A binder for this site has a mixed surface to satisfy: a strand whose backbone offers hydrogen bonds, greasy side chains beside it, and polar and charged groups nearby. The target is a PRC-barrel domain-containing protein from Bacillota, and the binder is a 65-residue minibinder. All structures and binding outcomes here are computed predictions, not measurements.

Target sequence: MWVDEQQTLWEERNRDIWQLPIISDDGEYCGNVIAQIVEPQEYLVRYLVVFSKGEQKHYLLPSDTVERIDQVVQCKVEAAYLRELPPFGRQISRQFEEEVYKAIGLTPYWE

Starting binder: DEDFIYSAYVEPYPFKPGEPARFHIGFQRKNGKIVDKDVTVEGVKTKKELNDAGFDLLKKYKDLI

The predicted pose of the binder on its target:
Amino acid sequence: MWVDEQQTLWEERNRDIWQLPIISDDGEYCGNVIAQIVEPQEYLVRYLVVFSKGEQKHYLLPSDTVERIDQVVQCKVEAAYLRELPPFGRQISRQFEEEVYKAIGLTPYWE
Amino acid sequence: DEDFIYSAYVEPYPFKPGEPARFHIGFQRKNGKIVDKDVTVEGVKTKKELNDAGFDLLKKYKDLI
């Protein structure tokens, strides 16, 4: 175990925001990518982990919403919906993934 | 079932020219347990190489945790 019970690795790395910005469908800056959540059999990116200083939260952006990646990550979700994404802590469950897809109004990848 | 990996996580630390690339990687099992590790990789020079290295680490360490 690389992280002890009294200190989570997530909290220590919360300030290391260096990856591309997320730009909403309506052109608003909505945080920066800090990590990727990967499906472990085929190594498919399922989510980008985004930190939003404005909303003071981490959230999961489904890869299904990504339109283009160049100097920014352009997604097809308006900022108002991105702000409603549930805060991501550390663990993923199907229930949490369902909440993510419901908040943005998309059919989940597993359906 | 308890050995089933539900998801994988890869996070590159800020990259400094002249230093090895550093990553935090993790695997979550079906029961919610997370095993994670910091790893360094030499010779990374571009963002594409950084991303590729992160995925290579997931492939390498998945069977070792």

The binder's first strand pairs with the target's Q36 and V38. Its second and third strands meet the target's R90–I92 loop, and its helix rests on the target's W18, V38 and Y43.

## Candidate 1: Y6V

What happens to predicted affinity when Y6V enters the binder? It falls sharply. Y6, on the first strand, packs against the target's I92 and S93 and hydrogen-bonds to E97 and the R94 backbone. With valine, no reliable complex emerges, probably because it has neither the reach nor the hydroxyl.

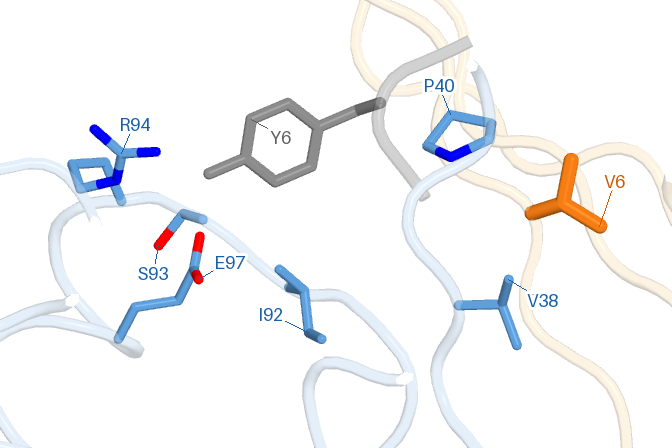
Y6V overlaid on the earlier pose near target I92, S93, R94 and E97, with the old side chain gray, the new one orange and target residues blue. The close-ups each come from a single predicted structure, whose polar contacts are dashed; the text counts only contacts that most of the models share.

## Candidate 2: V10I

Does V10I leave predicted binding intact? Yes, and it improves it. This first-strand position keeps its backbone hydrogen bond to the target's Q36 and now also touches V38. Isoleucine likely helps by adding a carbon while keeping the branched shape that strands favor. V10I is carried forward.

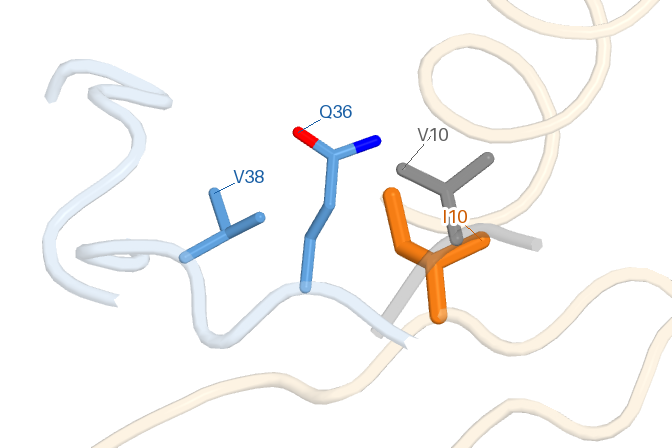
V10I beside target Q36 and V38.

## Candidate 3: E11F

True or false: compared with the best design so far, E11F changes predicted binding very little. False; it deteriorates. Glutamate lies against the target's A35, and phenylalanine reaches I34 too. However, the binder shifts, and its A8 and Y9 lose their packing on the target's V38 and A35. The ring seems to gain contact at its neighbors' expense.

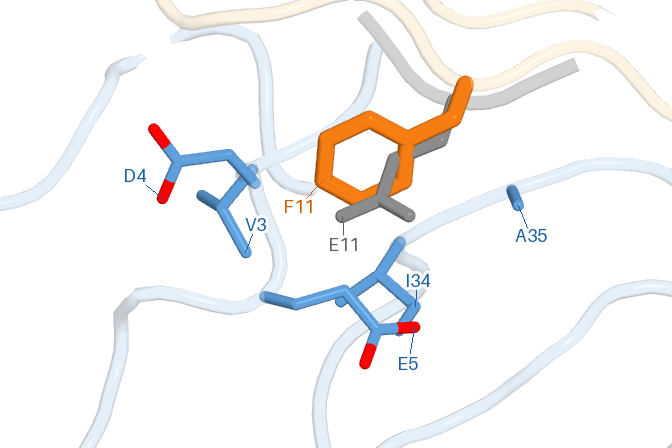
E11F with target I34, A35 and V3–E5.

## Candidate 4: K16N/Q28S

Is K16N/Q28S an upgrade? No, it is a large predicted downgrade. The binder's loop residue K16 only grazes the target's W10, and asparagine makes no lasting contact. Q28, on the second strand, packs against the target's Q91 and I92 and hydrogen-bonds to the I92 backbone, whereas serine scarcely reaches I92. That loss is the likelier cause, though the substitutions are not separated.

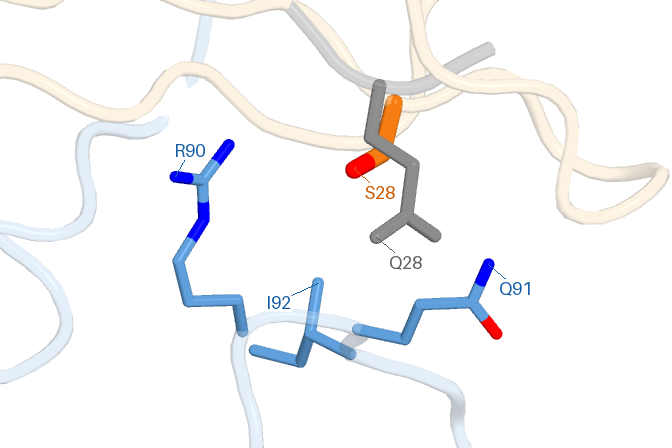
Q28S beside target R90, Q91 and I92.

## Candidate 5: I10H

Would switching to the I10H variant improve our hit? No, the prediction is a major setback. Isoleucine sits against the target's V38, while histidine yields no trustworthy pose. A flat, polar ring is presumably a poor match for this greasy spot.

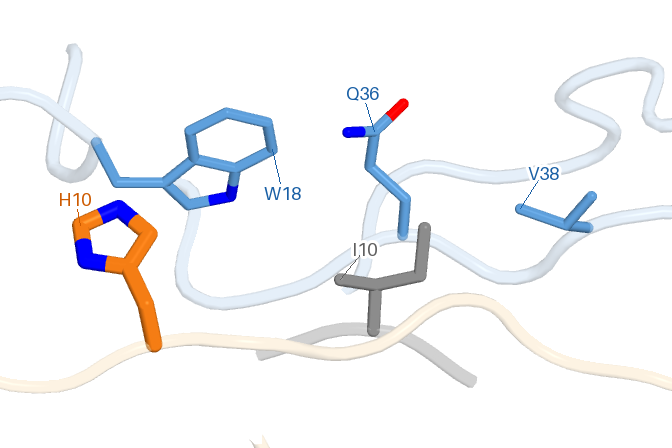
I10H overlaid on the earlier pose near target W18, Q36 and V38.

## Candidate 6: P17K

How does modelled affinity respond to P17K? It holds steady. The binder's loop proline rests on the target's W10, and lysine finds no stable partner, so that contact appears dispensable. The V10I design stays ahead by default.

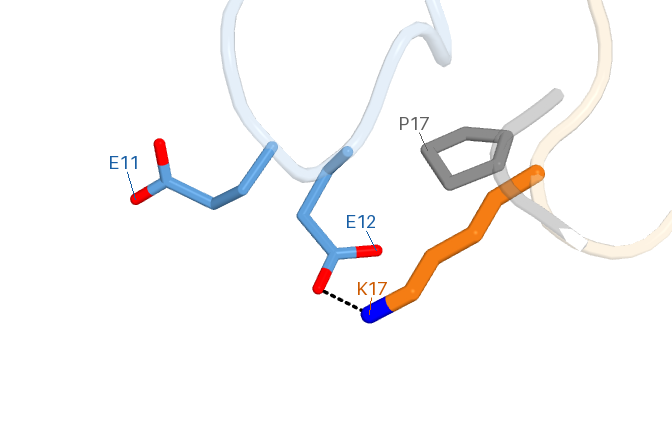
P17K near the target's E11 and E12, with the old binder overlaid on the new pose.

## Candidate 7: E11D

Does computed binding survive E11D? No, it is badly impaired. Glutamate packs on the target's A35, but aspartate, with the same charge and one less carbon, gives no dependable complex. One small contact hardly explains this; aspartate's poor fit in strands may contribute.

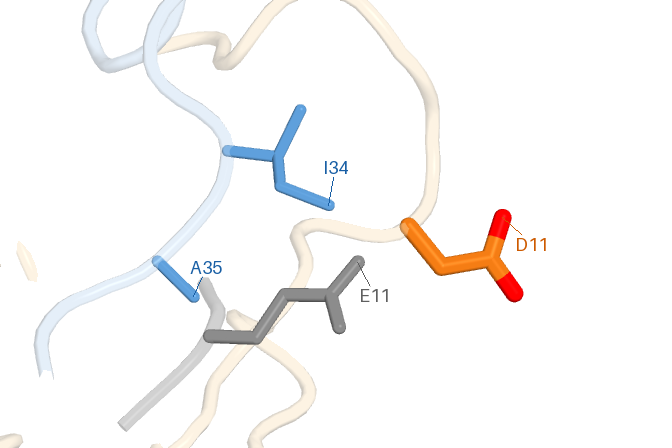
E11D overlaid on the earlier pose near target I34 and A35.

## Candidate 8: A8R

True or false: A8R makes little difference to predicted binding. False; it deteriorates severely. The binder's A8 pairs its backbone with the target's V38 and packs against that valine. Arginine leaves the pose unresolved, plausibly because it brings a charge into a nonpolar contact.

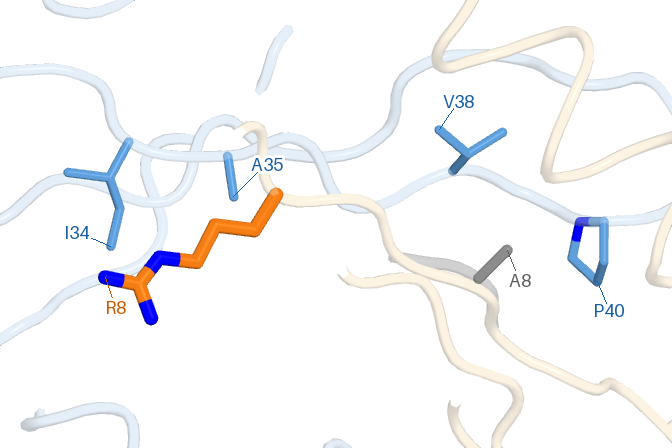
A8R overlaid on the earlier pose near target I34, A35, V38 and P40.

## Candidate 9: I10F/P17D

Is I10F/P17D a step up? No, the calculation shows a long step down. Phenylalanine keeps the backbone bond and packs on the target's Q36 and V38, but the binder's A8 and Y9 lose contacts. Aspartate gives up proline's contact with the target's W10. Since lysine was tolerated at binder position 17, suspicion falls on the ring.

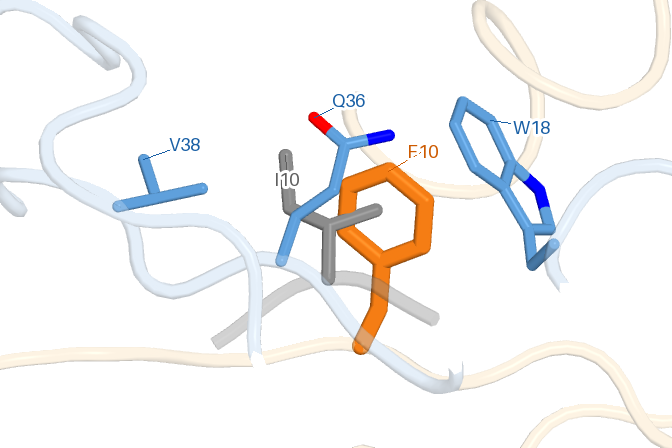
I10F beside target W18, Q36 and V38.

## Candidate 10: A8L/L58V

Would adopting A8L/L58V improve our hit? No, it is a large computed setback. Leucine at binder position 8 keeps the backbone bond but no longer packs on the target's V38. In the helix, V58 retains the target's V38 and Y43 and adds P40. The pose shifts, and the binder's I10 also leaves V38. Either substitution could be responsible.

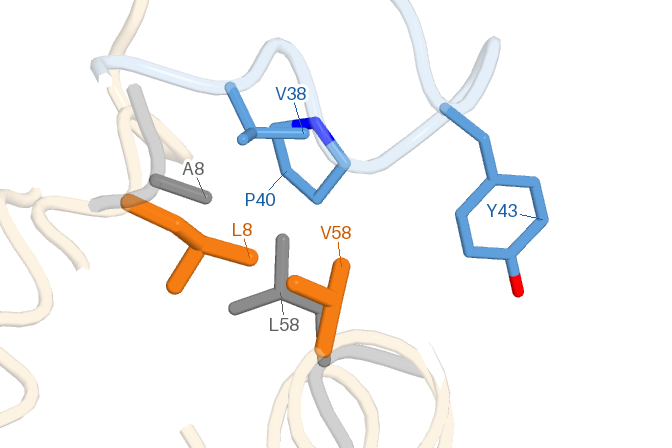
A8L/L58V beside target V38, P40 and Y43.

## Candidate 11: T46S/K62Y

What does T46S/K62Y do to expected affinity? It lowers it. Binder position 46, in a loop, makes no steady target contact with either residue. In the helix, K62 hydrogen-bonds to the target's P40 backbone, whereas tyrosine merely leans on P40, and the binder shifts. Losing the bond may be the cost, although T46S could affect the fold.

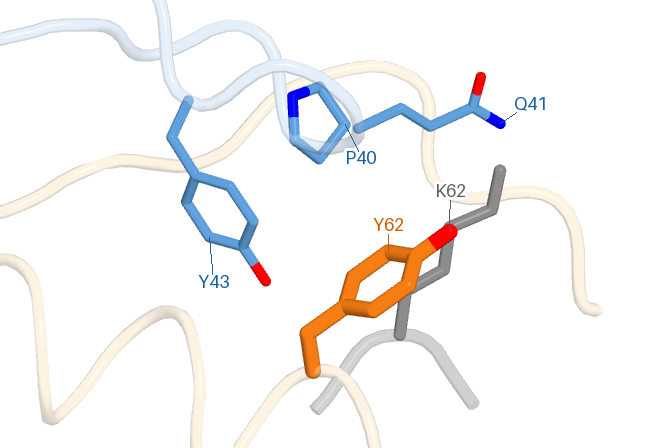
K62Y beside target P40, Q41 and Y43.

## Candidate 12: I10F

Does I10F alone leave modelled binding intact? No, it impairs it greatly, so candidate 9 needs no help from P17D to fare poorly. The ring packs on the target's W18 and Q36 instead of V38, and the binder's A8 and Y9 again lose contacts. Together with I10H, this suggests that rings fit badly here.

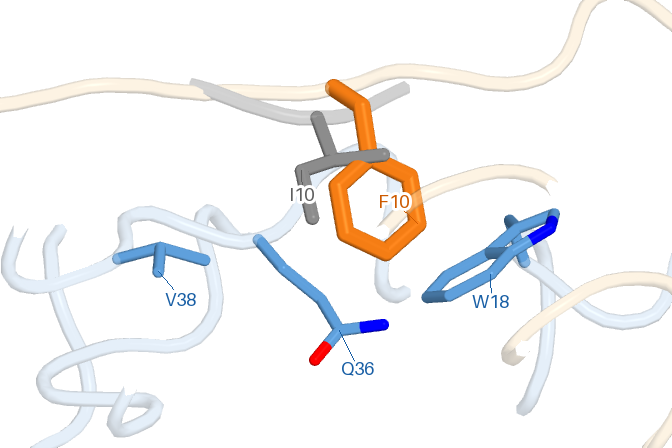
I10F as a single substitution, with target W18, Q36 and V38.

## Candidate 13: K45E

True or false: K45E barely changes predicted binding. True. Neither side chain at this binder loop position holds onto the target, which probably explains why reversing the charge matters so little. The substitution is not kept.

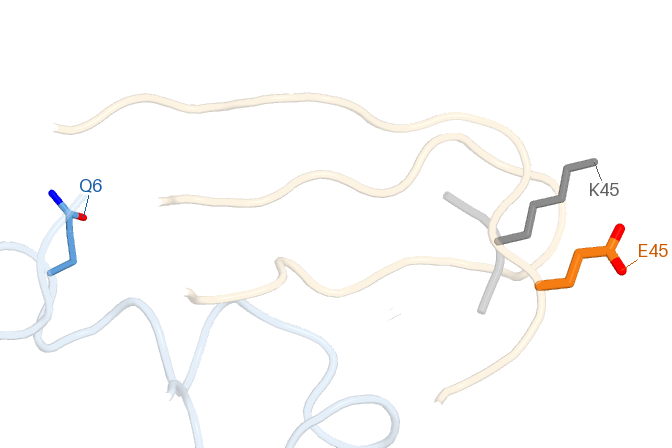
K45E near target Q6.

## Candidate 14: P17G/Q28Y

Is P17G/Q28Y an upgrade? No, it is a steep predicted downgrade. With no credible pose, neither proline's contact with the target's W10 nor glutamine's hold on Q91 and I92 has a visible replacement. Tyrosine may be unable to reproduce glutamine's hydrogen bond, but glycine could also loosen the binder's loop.

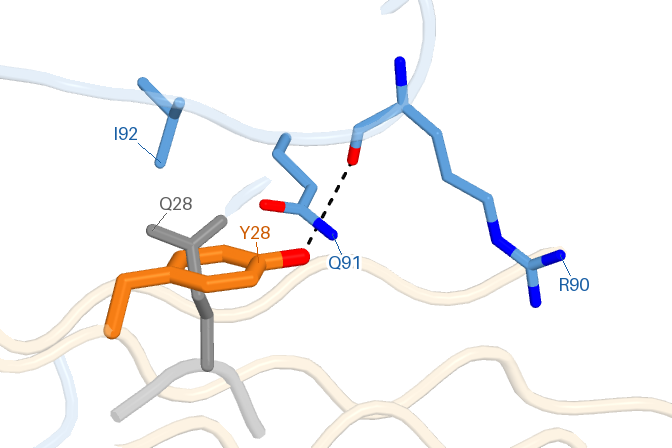
Q28Y near target R90, Q91 and I92.

## Candidate 15: L64E

Would trading the best design so far for the L64E variant improve our hit? No, the move is predicted to be lateral. This position near the end of the binder's helix has no lasting target contact before or after, so little change makes sense. The V10I design remains the reference.

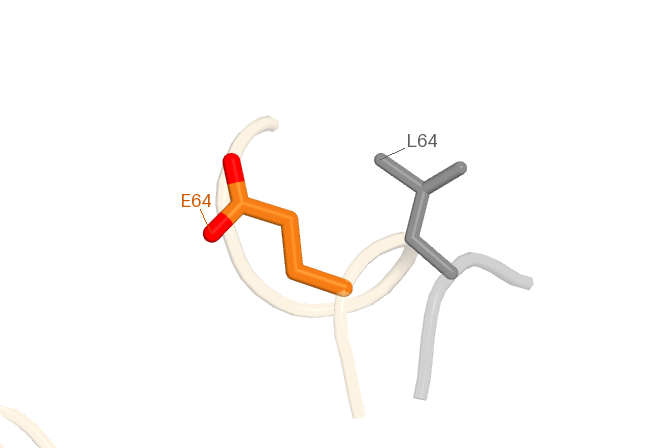
L64E, with no target residue close enough to draw.

## Candidate 16: A8E/P17Q

Where does computed affinity go with A8E/P17Q? It drops steeply. Alanine and proline touch the target's V38 and W10, respectively, and the variant has no convincing pose. The pair is not separated, but A8R points to a charge at binder position 8 as the likely trouble.

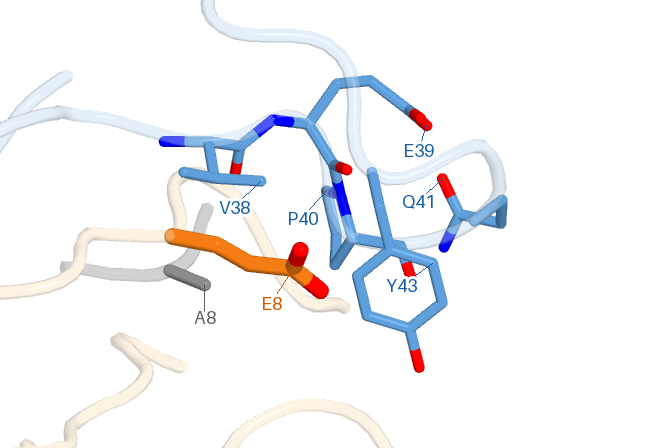
A8E overlaid on the earlier pose near target V38–Q41 and Y43.

## Candidate 17: Y6F/K16E

Does Y6F/K16E preserve predicted binding? No, it weakens it. Phenylalanine still packs on the target's I92 and S93 but loses the hydrogen bonds to R94 and E97. Glutamate drops lysine's faint contact with the target's W10. The milder loss than with Y6V suggests that ring and hydroxyl both contribute, though K16E may play a part.

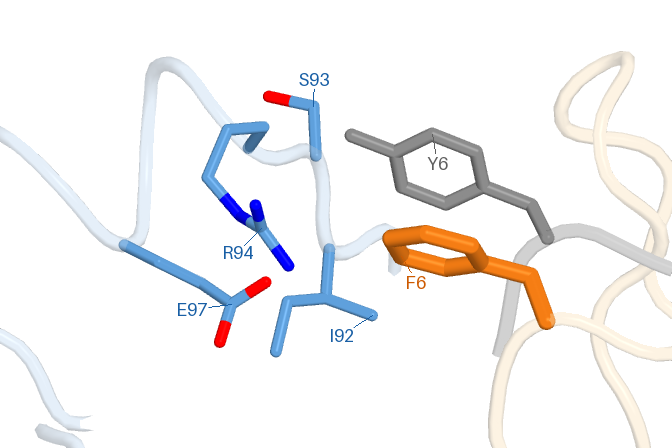
Y6F beside target I92, S93, R94 and E97.

## Candidate 18: A8M/P12A

True or false: A8M/P12A changes modelled binding very little. False; it improves, and both substitutions are kept. Methionine retains the backbone bond and packing with the target's V38 and extends to P40 and Y43. Alanine touches the target's W18, as proline did. The binder shifts: its Y9, E11 and K47 gain the target's V49, I34 and D16, while its I10 leaves V38. A flexible, uncharged chain may suit position 8, and removing proline may relax the strand, but neither can be credited alone.

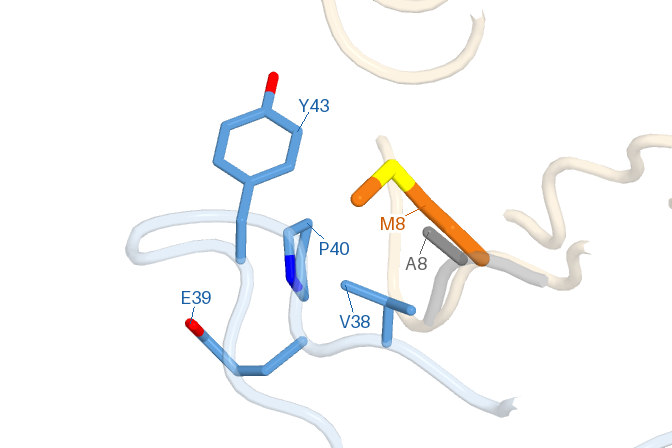
A8M beside target V38, E39, P40 and Y43.

## What this target wants

The best design overall carries A8M/V10I/P12A. It has a confidently modelled interface and is predicted to bind far better than the starting binder.

Final binder: DEDFIYSMYIEAYPFKPGEPARFHIGFQRKNGKIVDKDVTVEGVKTKKELNDAGFDLLKKYKDLI

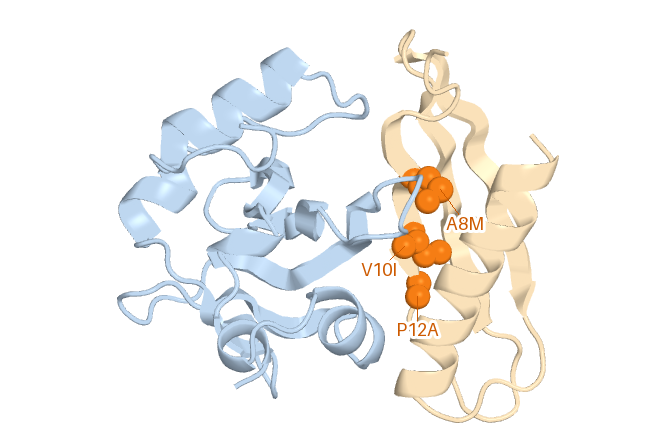
The final complex, with the target pale blue, the binder pale orange and the side chains that differ from the start as orange spheres.

The predictions favor a first strand that pairs with the target's V38 and Q36 through binder positions 8 and 10. Position 10 does best with branched, aliphatic isoleucine, which ends up against the target's W18. Position 8 accommodates methionine, tested only alongside A12, while the leucine variant suggests that greasiness alone is no guarantee. At position 11, glutamate outperforms both replacements.

Around that strand, the predictions favor keeping the binder's hydrogen bonds: Y6 to the target's R94 and E97 and, on evidence from paired substitutions, Q28 and K62 to the target's backbone. The binder's D36 salt bridge to the target's R90 and the packing of its helix residues L50 and F55 persist but are untested. Binder positions 17, 45 and 64 each tolerate a new charge without predicted gain. The changes to avoid appear to be charges at 8, rings at 10, aspartate or phenylalanine at 11, and removal of the tyrosine at 6.